Interviewer: The surface our binder covers is a stretch of helices where lysines sit among greasy and very small side chains. It belongs to a four helix bundle protein from Pseudomonadota, and the binder is a nanobody. These are the sequences we start from, numbered sequentially along each chain.
Target: MTQKIRDHKDLEVWKKGKTLVKEIYLITAQFPPTEKYNLSSQMQRAAISIPANIAEGYMRASRKEYLQFLAIASGSASELETLIIIAAELGFIKPAQTIILSKTADDLRRMLFGLRQKLAQTPKPNTQNPIAA
Starting binder: QVQLVESGGGLVQAGGSLRLSCAASGSIGDVLVMGWYRQAPGKQRELVATITSEDKTYYADSVKGRFTISRDNAKNTVYLQMNSLKPEDTAVYYCRHVTLDGAKASDYWGQGTQVTVSS

Backbone model:
């Protein structure tokens, strides 16, 4: 059976990762200027790493490599959630925004976990692994 | 090569207005975030305003109520309408596009445009 080639842009987890990147850039813009080189930069890098690693893994031919990149994306989501908590404790993010951002990062980790479980147990397709999360 | 090209800078009297534009010279993939930064002589570059592809915005406190960031969805162009200009707004203004194309994240900066506000 032959399937049309699809790219990572059809993955719901990748789309949600992109949305989180935008939200992190907005929220870190509010930080004091002295934090743009440290905490803001770390949060932005962690946020970008999520959809970037999802896309990288999707492009790999090997299921094992795909799973490895999804694990990296999941680790970046956990790092970002920790940095969100730190920023909130420092008073840089209001409580309501913290709840929303933390839930988004947690939802991404749950989606990545589900995708990784499904991929590990699902027989490999003949042409592609286009799993939407 | 993709380049960001700023325009609209110049000399203006205090209380005046300018509109900055920034357009990409080629295809740059999916733009996630666009922004304007400025750097006055002897100072660090600072964020002025940022806008997402969903039109959510942020403004530095020093420009709130005076500056408006906007974008043209079709052209990946970002604008900065600067009203009620003050001498303190004198700086080189840089545009920034943050993009994600597949696995490749890119951070594009323009060459800058001078804004000078005379008293």
């Amino acid at each position: 059976m032959t399937q049309k080639i699809r790219d990572h842009k059809d993955l719901e987890v990748w789309k949600k990762g992109k949305t989180l990147v935008k939200e992190i850039y907005l929220i870190t813009a509010q930080f004091p200027p002295t934090e743009k080189y440290n905490l803001s930069s770390q949060m932005q890098r962690a946020a970008i790493s999520i959809p970037a690693n999802i896309a990288e893994g999707y492009m790999r031919a090997s299921r094992k490599e795909y799973l490895q990149f999804l694990a990296i994306a999941s680790g970046s989501a956990s790092e970002l959630e920790t940095l969100i908590i730190i920023a909130a404790e420092l008073g840089f993010i209001k409580p309501a925004q913290t709840i929303i951002l933390s839930k988004t990062a947690d939802d991404l980790r749950r989606m990545l976990f589900g995708l990784r479980q499904k991929l590990a147990q699902t027989p490999k397709p003949n042409t592609q692994n286009p799993i939407a999360a | 090569q993709v380049q960001l090209v700023e325009s609209g800078g110049g000399l203006v009297q205090a209380g005046g207005s300018l509109r900055l534009s920034c357009a990409a010279s080629g295809s740059i993939g999916d733009v996630l975030v666009m922004g304007w930064y400025r750097q006055a002589p002897g100072k660090q570059r600072e964020l002025v305003a940022t806008i997402t592809s969903e039109d959510k915005t942020y403004y530095a406190d020093s420009v709130k109520g005076r500056f408006t960031i906007s974008r043209d969805n079709a052209k990946n162009t970002v604008y900065l309408q600067m009203n009620s200009l003050k001498p303190e707004d004198t700086a080189v203004y840089y545009c920034r596009h943050v993009t994600l194309d597949g696995a490749k994240a890119s951070d594009y900066w323009g060459q800058g445009t001078q804004v000078t506000v005379s008293s």
How does the starting design meet that surface?

Designer: With all three of its binding loops. In the first loop, binder Asp30 forms a salt bridge with target Lys18, Leu32 lies against Lys18, Val21 and Lys22, and Val33 touches Tyr25. In the second, Glu54 pairs with Lys22, and Lys56 pairs with Glu23 while also touching Leu26. In the third, Leu100 rests on Trp14, Lys18 and Pro51, and Ala103 sits by Ala55 and Glu56. Both these structures and the binding changes we discuss are computed: a structure prediction model judges the interface of each variant, and nothing here is measured.

Interviewer: We have to decide which designs to keep. Should Leu32Ile, in the binder's first loop, bind worse than the starting design?

Designer: Yes, far worse, by prediction. Leu32 touches the target's Lys18, Val21 and Lys22, but the model cannot place Ile32 reliably. Isoleucine is just as greasy and the same size, so I infer that the shape of the side chain matters here. The starting design remains the current lead.

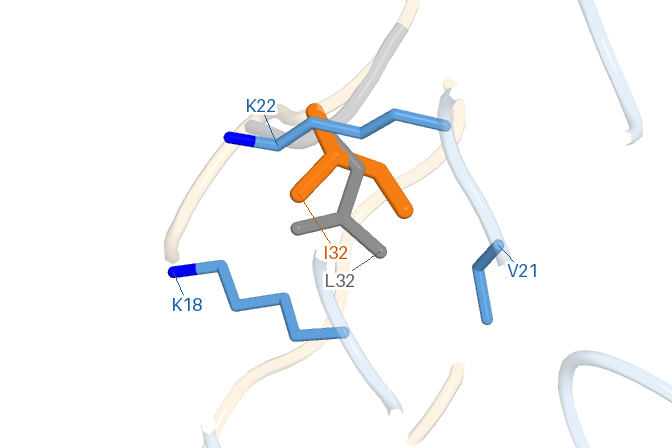
Close-up of Leu32Ile, with the old side chain in gray, the new one in orange and the target's Lys18, Val21 and Lys22 in blue. Throughout, dashed lines are the polar contacts of just the one model drawn; some don't hold up in repeat predictions, and the text doesn't count them.

Interviewer: Same position, opposite character: Leu32Glu. Does the binder hold the target more tightly or more loosely than the current lead?

Designer: Much more loosely, the model predicts. An acid might be expected to pair with target Lys18 or Lys22, yet no dependable contact appears for Glu32. The likely reason is that a charged side chain cannot replace leucine's greasy contact with Val21. The lead is unchanged.

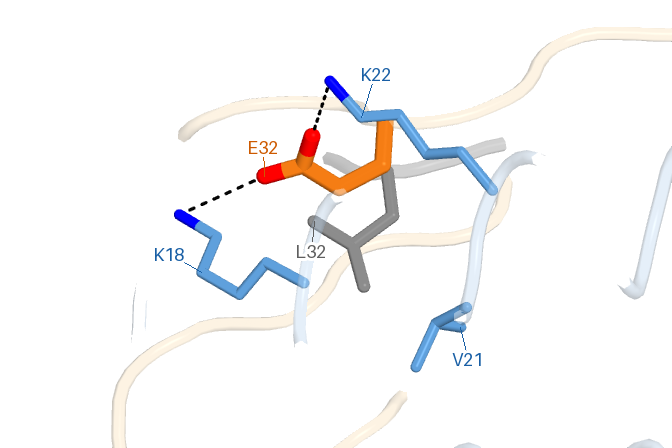
Close-up of Leu32Glu beside the target's Lys18, Val21 and Lys22.

Interviewer: Predict the outcome of Asp30Thr, also in the first loop, on complex formation.

Designer: Complex formation is predicted to be strongly disfavoured. Asp30 forms a salt bridge with the target's Lys18, and Thr30 has no position the model trusts. Threonine carries no charge, so it cannot form that bridge, which probably contributes to the loss. We stay with the starting design.

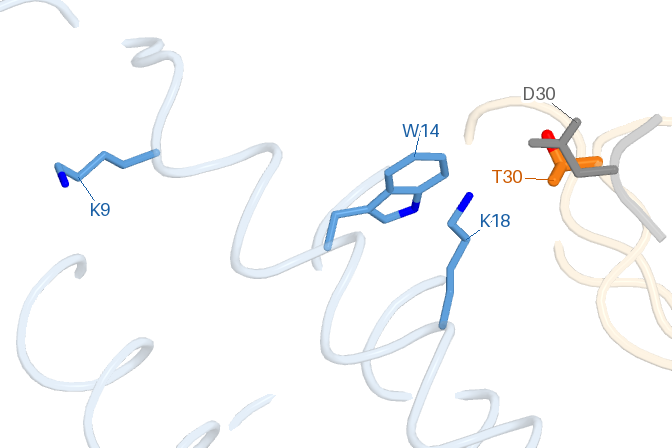
Close-up of Asp30Thr, with the target's Lys9, Trp14 and Lys18.

Interviewer: I'm tempted to drop the next step, a double substitution: Leu32Gly/Leu100Val, in the first and third loops. Would that mean missing a better binder?

Designer: No, drop it; predicted binding falls far below the current lead. Leu32 covers target Lys18, Val21 and Lys22, while Leu100 covers Trp14, Lys18 and Pro51. Neither replacement is placed with any certainty. Both are smaller, so lost greasy contact is a fair inference, but this pair cannot tell us how much each substitution costs.

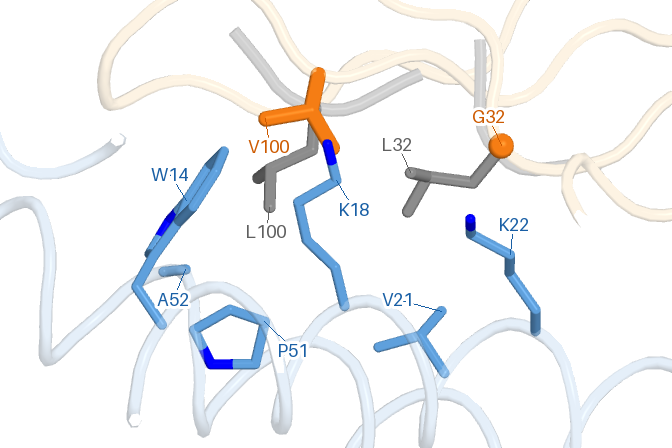
Close-up of Leu32Gly/Leu100Val, laid onto the earlier design's pose, with the target's Trp14, Lys18, Val21, Lys22, Pro51 and Ala52.

Interviewer: I need a binder at least as good as the current lead. Does Asp101Gly, in the third loop, clear that bar?

Designer: No, it is predicted to fall short, by a plain margin rather than a collapse. Asp101 only grazes the target's Lys9, and Gly101 makes no contact the model is sure of. Losing a negative charge near a lysine may explain the decline, though so light a contact is thin evidence. The lead stands.

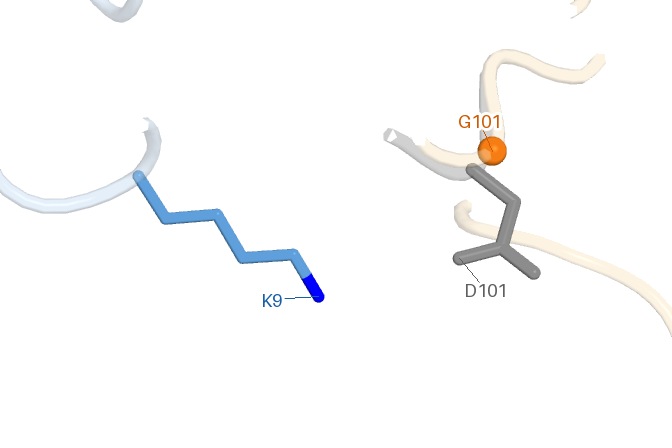
Close-up of Asp101Gly near the target's Lys9.

Interviewer: How does binding shift, if at all, with Tyr58Ala in the second loop?

Designer: It shifts upward, a plain predicted gain, so Tyr58Ala is carried forward in a new lead. The contacts don't explain why. Tyr58's side chain hydrogen-bonds to the backbone of target Ala29 and touches Ala29 and Gln30; Ala58 merely touches Leu26. Asp30's bridge to Lys18 also disappears from the model. At most, I infer that a bulky aromatic isn't needed at this spot.

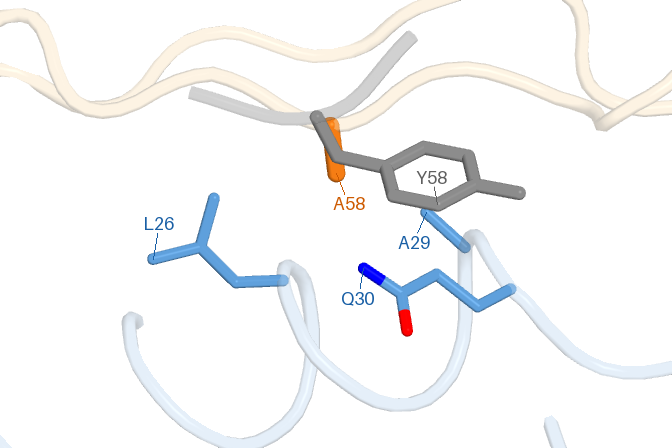
Close-up of Tyr58Ala, with the target's Leu26, Ala29 and Gln30.

Interviewer: On that new lead, should Leu100Ser bind the target worse?

Designer: Yes, far worse, according to the prediction. In the current lead, Leu100 reaches the target's Trp14, Lys18, Pro51 and Ala52 from the third loop. With Ser100 the model loses its confidence in this contact. Serine is small and polar, so it probably cannot fill a greasy site beside a tryptophan and a proline. Leu100 stays.

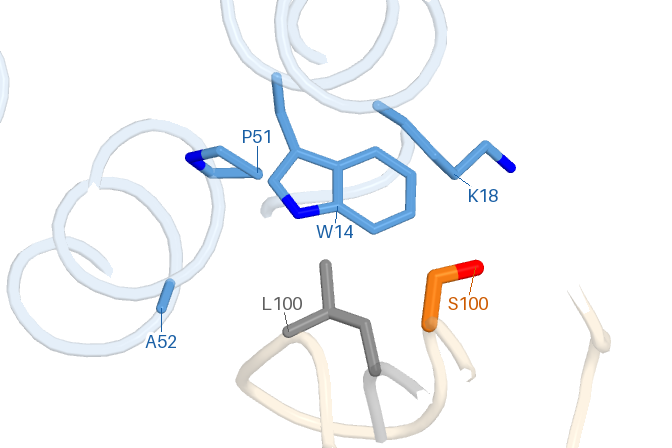
Close-up of Leu100Ser, with the target's Trp14, Lys18, Pro51 and Ala52.

Interviewer: And Val33Ser, in the first loop: tighter or looser than the current lead?

Designer: Looser, by a large predicted margin. Val33 lies against target Lys22 and Tyr25, whereas Ser33 has no contact that can be read with confidence. Swapping a greasy side chain for a polar one next to a tyrosine ring is the probable cause. The lead keeps Val33.

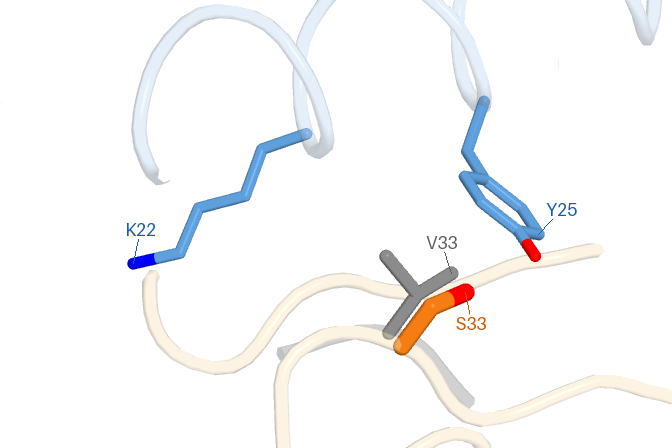
Close-up of Val33Ser against the target's Lys22 and Tyr25.

Interviewer: Predict what Ala103Leu, in the third loop, does to complex formation.

Designer: It is predicted to be strongly disfavoured, even though contacts are still visible. Ala103 touches the target's Ala55 and Glu56; Leu103 touches Glu56 and Met59 instead, and binder Thr50 gains a contact with Leu26. Leucine is much larger than alanine, so my inference is that this spot has little room for bulk. The current lead is kept.

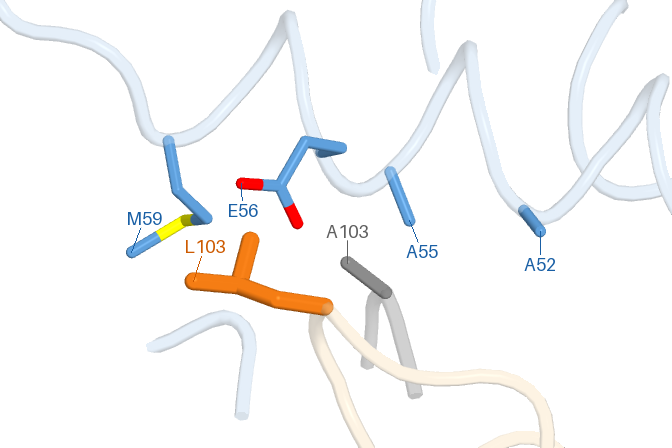
Close-up of Ala103Leu, with the target's Ala52, Ala55, Glu56 and Met59.

Interviewer: Another pair: Ser53Thr/Leu100Asn, in the second and third loops. Can I drop it without losing a better binder?

Designer: Yes, drop it; binding is predicted to decline sharply. Ser53 hydrogen-bonds to target Lys22, and Leu100 covers Trp14, Lys18, Pro51 and Ala52. Neither new residue settles into a dependable position. Leu100Ser already fails alone, so a polar Asn100 is a plausible culprit, but Ser53Thr is not tested separately and may contribute.

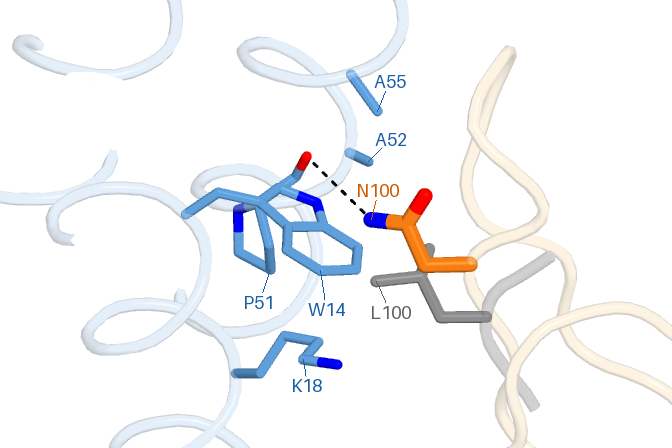
Close-up of Leu100Asn, with the target's Trp14, Lys18, Pro51, Ala52 and Ala55.

Interviewer: Does Arg96Met, at the base of the third loop, at least match the current lead?

Designer: No, the model puts it far below. That is surprising from the contacts alone: Arg96 just brushes target Tyr25 and Gln44, while Met96 rests properly on Tyr25. Other contacts appear too, including Val98 on Ile48, though Leu32 loses Val21. Methionine removes a positive charge, which may be what hurts, but the contacts don't establish it. Arg96 stays.

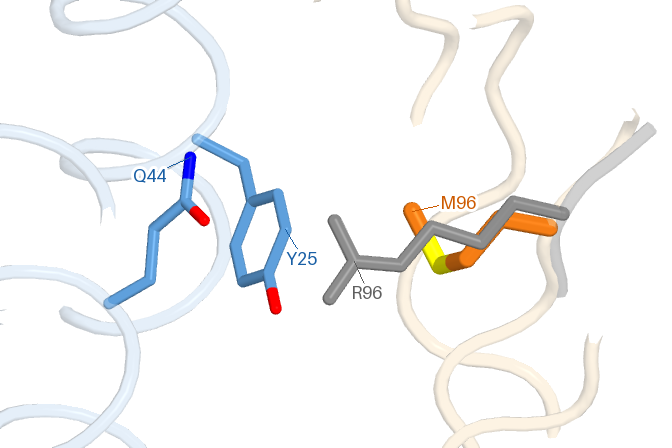
Close-up of Arg96Met, with the target's Tyr25 and Gln44.

Interviewer: Back to position 103, with a smaller change. How does binding shift with Ala103Ser?

Designer: It doesn't, as far as the prediction can tell. Ser103 keeps Ala103's contacts with the target's Ala55 and Glu56 and adds a hydrogen bond to Glu56, yet that brings no predicted gain. Serine is only slightly larger than alanine, which probably explains why it is tolerated. The lead continues with Ala103.

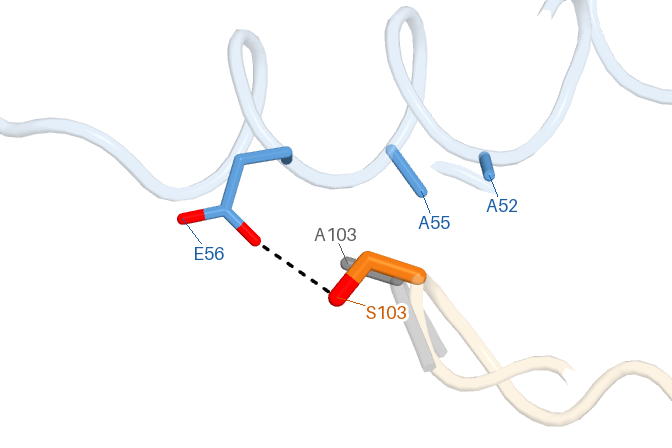
Close-up of Ala103Ser, with the target's Ala52, Ala55 and Glu56.

Interviewer: Next is Glu54Asp/Arg96Lys, in the second and third loops. Should this pair bind worse than the current lead?

Designer: No, it should bind better, by a plain predicted margin, and both substitutions are carried forward. Asp54 keeps the salt bridge with target Lys22, and Lys96 still grazes Tyr25, though Leu100 loses its contact with Trp14. Both changes preserve charge, which probably helps them to be tolerated. The contacts don't show where the gain comes from, or which substitution supplies it.

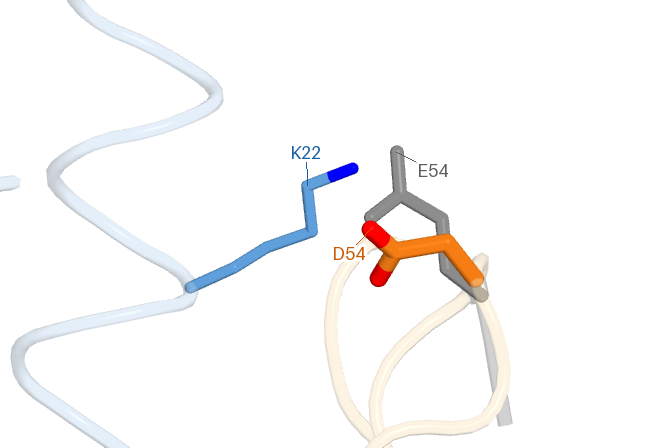
Close-up of Glu54Asp at the target's Lys22.

Interviewer: With those in place, does Thr50Leu, at the start of the second loop, make binding tighter or looser?

Designer: Tighter, with another plain gain predicted, so Leu50 joins the current lead. Thr50 touches the target's Leu26; Leu50 touches Tyr25 instead, and Ala58 gives up its own contact with Leu26. A larger, greasier side chain against a tyrosine ring is the likely benefit.

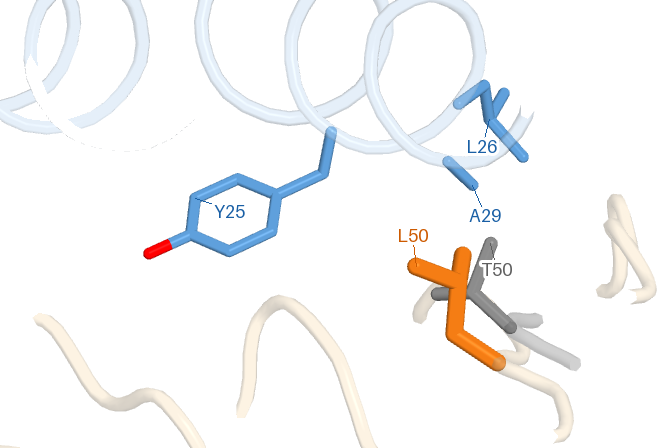
Close-up of Thr50Leu, with the target's Tyr25, Leu26 and Ala29.

Interviewer: Predict the effect of Leu50Thr/Lys56Tyr, which undoes that last substitution and changes a second residue in the same loop.

Designer: Complex formation is predicted to be heavily disfavoured. Leu50 gives up its contact with target Tyr25, Lys56 gives up Leu26, and neither replacement is positioned convincingly. Thr50 sits in the previous lead without such a collapse, so Tyr56 probably carries much of the loss. The lead keeps Leu50 and Lys56.

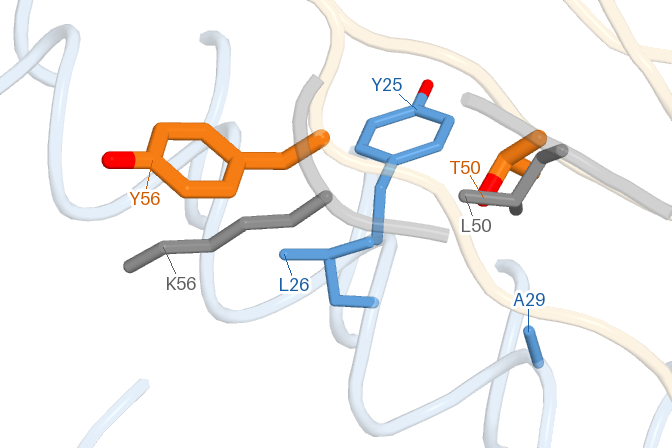
Close-up of Leu50Thr/Lys56Tyr, with the target's Tyr25, Leu26 and Ala29.

Interviewer: Then Lys56Phe, on its own. If I drop it, do I miss a better binder?

Designer: No; predicted binding drops far below the current lead. Lys56 touches the target's Leu26, but Phe56 finds no reliable place there. Phenylalanine is greasy, so greasiness alone evidently isn't enough; a rigid aromatic ring in place of a flexible, charged chain probably suits this spot poorly.

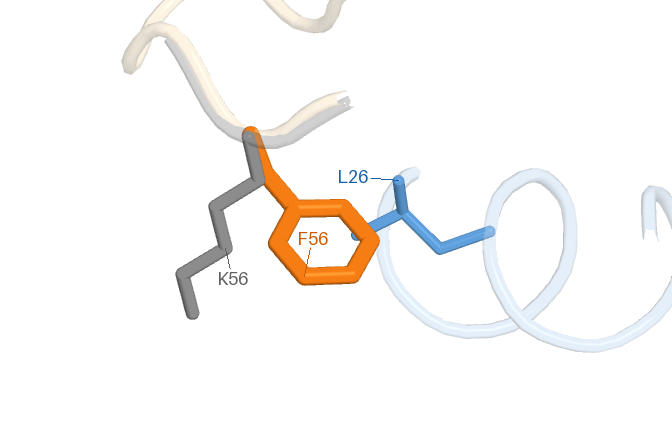
Close-up of Lys56Phe, laid onto the earlier design's pose, with the target's Leu26.

Interviewer: Which design stands as the overall best?

Designer: The one carrying Tyr58Ala, Glu54Asp/Arg96Lys and Thr50Leu. It is predicted to bind far better than the starting design, with a confidently modelled interface in which Asp30 now pairs with target Lys9.
Final binder: QVQLVESGGGLVQAGGSLRLSCAASGSIGDVLVMGWYRQAPGKQRELVALITSDDKTAYADSVKGRFTISRDNAKNTVYLQMNSLKPEDTAVYYCKHVTLDGAKASDYWGQGTQVTVSS

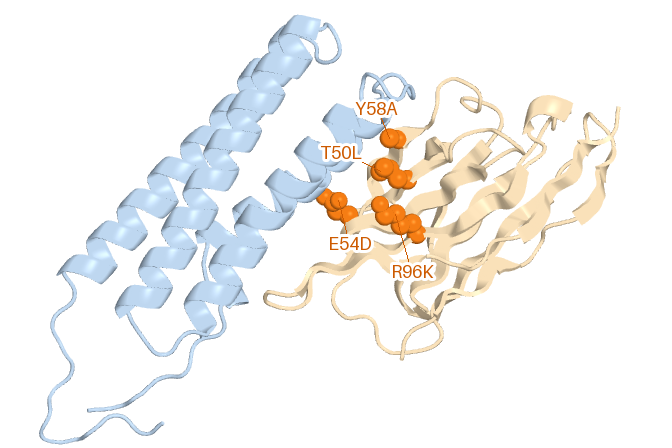
The whole final complex, with the target in pale blue, the binder in pale orange and the side chains that differ from the start as orange spheres.

Interviewer: What, then, does this target want from a binder?

Designer: The predictions favor greasy side chains of the right shape at the centre. Leu32 sits over Lys18 and Val21, and isoleucine and glutamate both fail there. Val33 and Leu50 meet Tyr25, and Leu100 meets Trp14, Pro51 and Ala52. Serine fails at 33 and at 100; valine and asparagine at 100 are seen only within losing pairs, so their own cost is uncertain.

Around that centre, the target's lysines favor acids: Asp30 by Lys9 or Lys18, Asp54 on Lys22 and, less certainly, Asp101 near Lys9. Position 103, beside Ala55 and Glu56, wants something small: alanine and serine do equally well, leucine badly. Position 58 does better with alanine than with tyrosine.

Keep lysine at 56 and avoid aromatics there. Keep a basic residue at 96, where methionine fails, though the separate merits of Lys96 and Asp54 remain unresolved. Above all, an added contact is not proof of a better binder: Met96 and Ser103 both gain one, and neither is predicted to improve binding.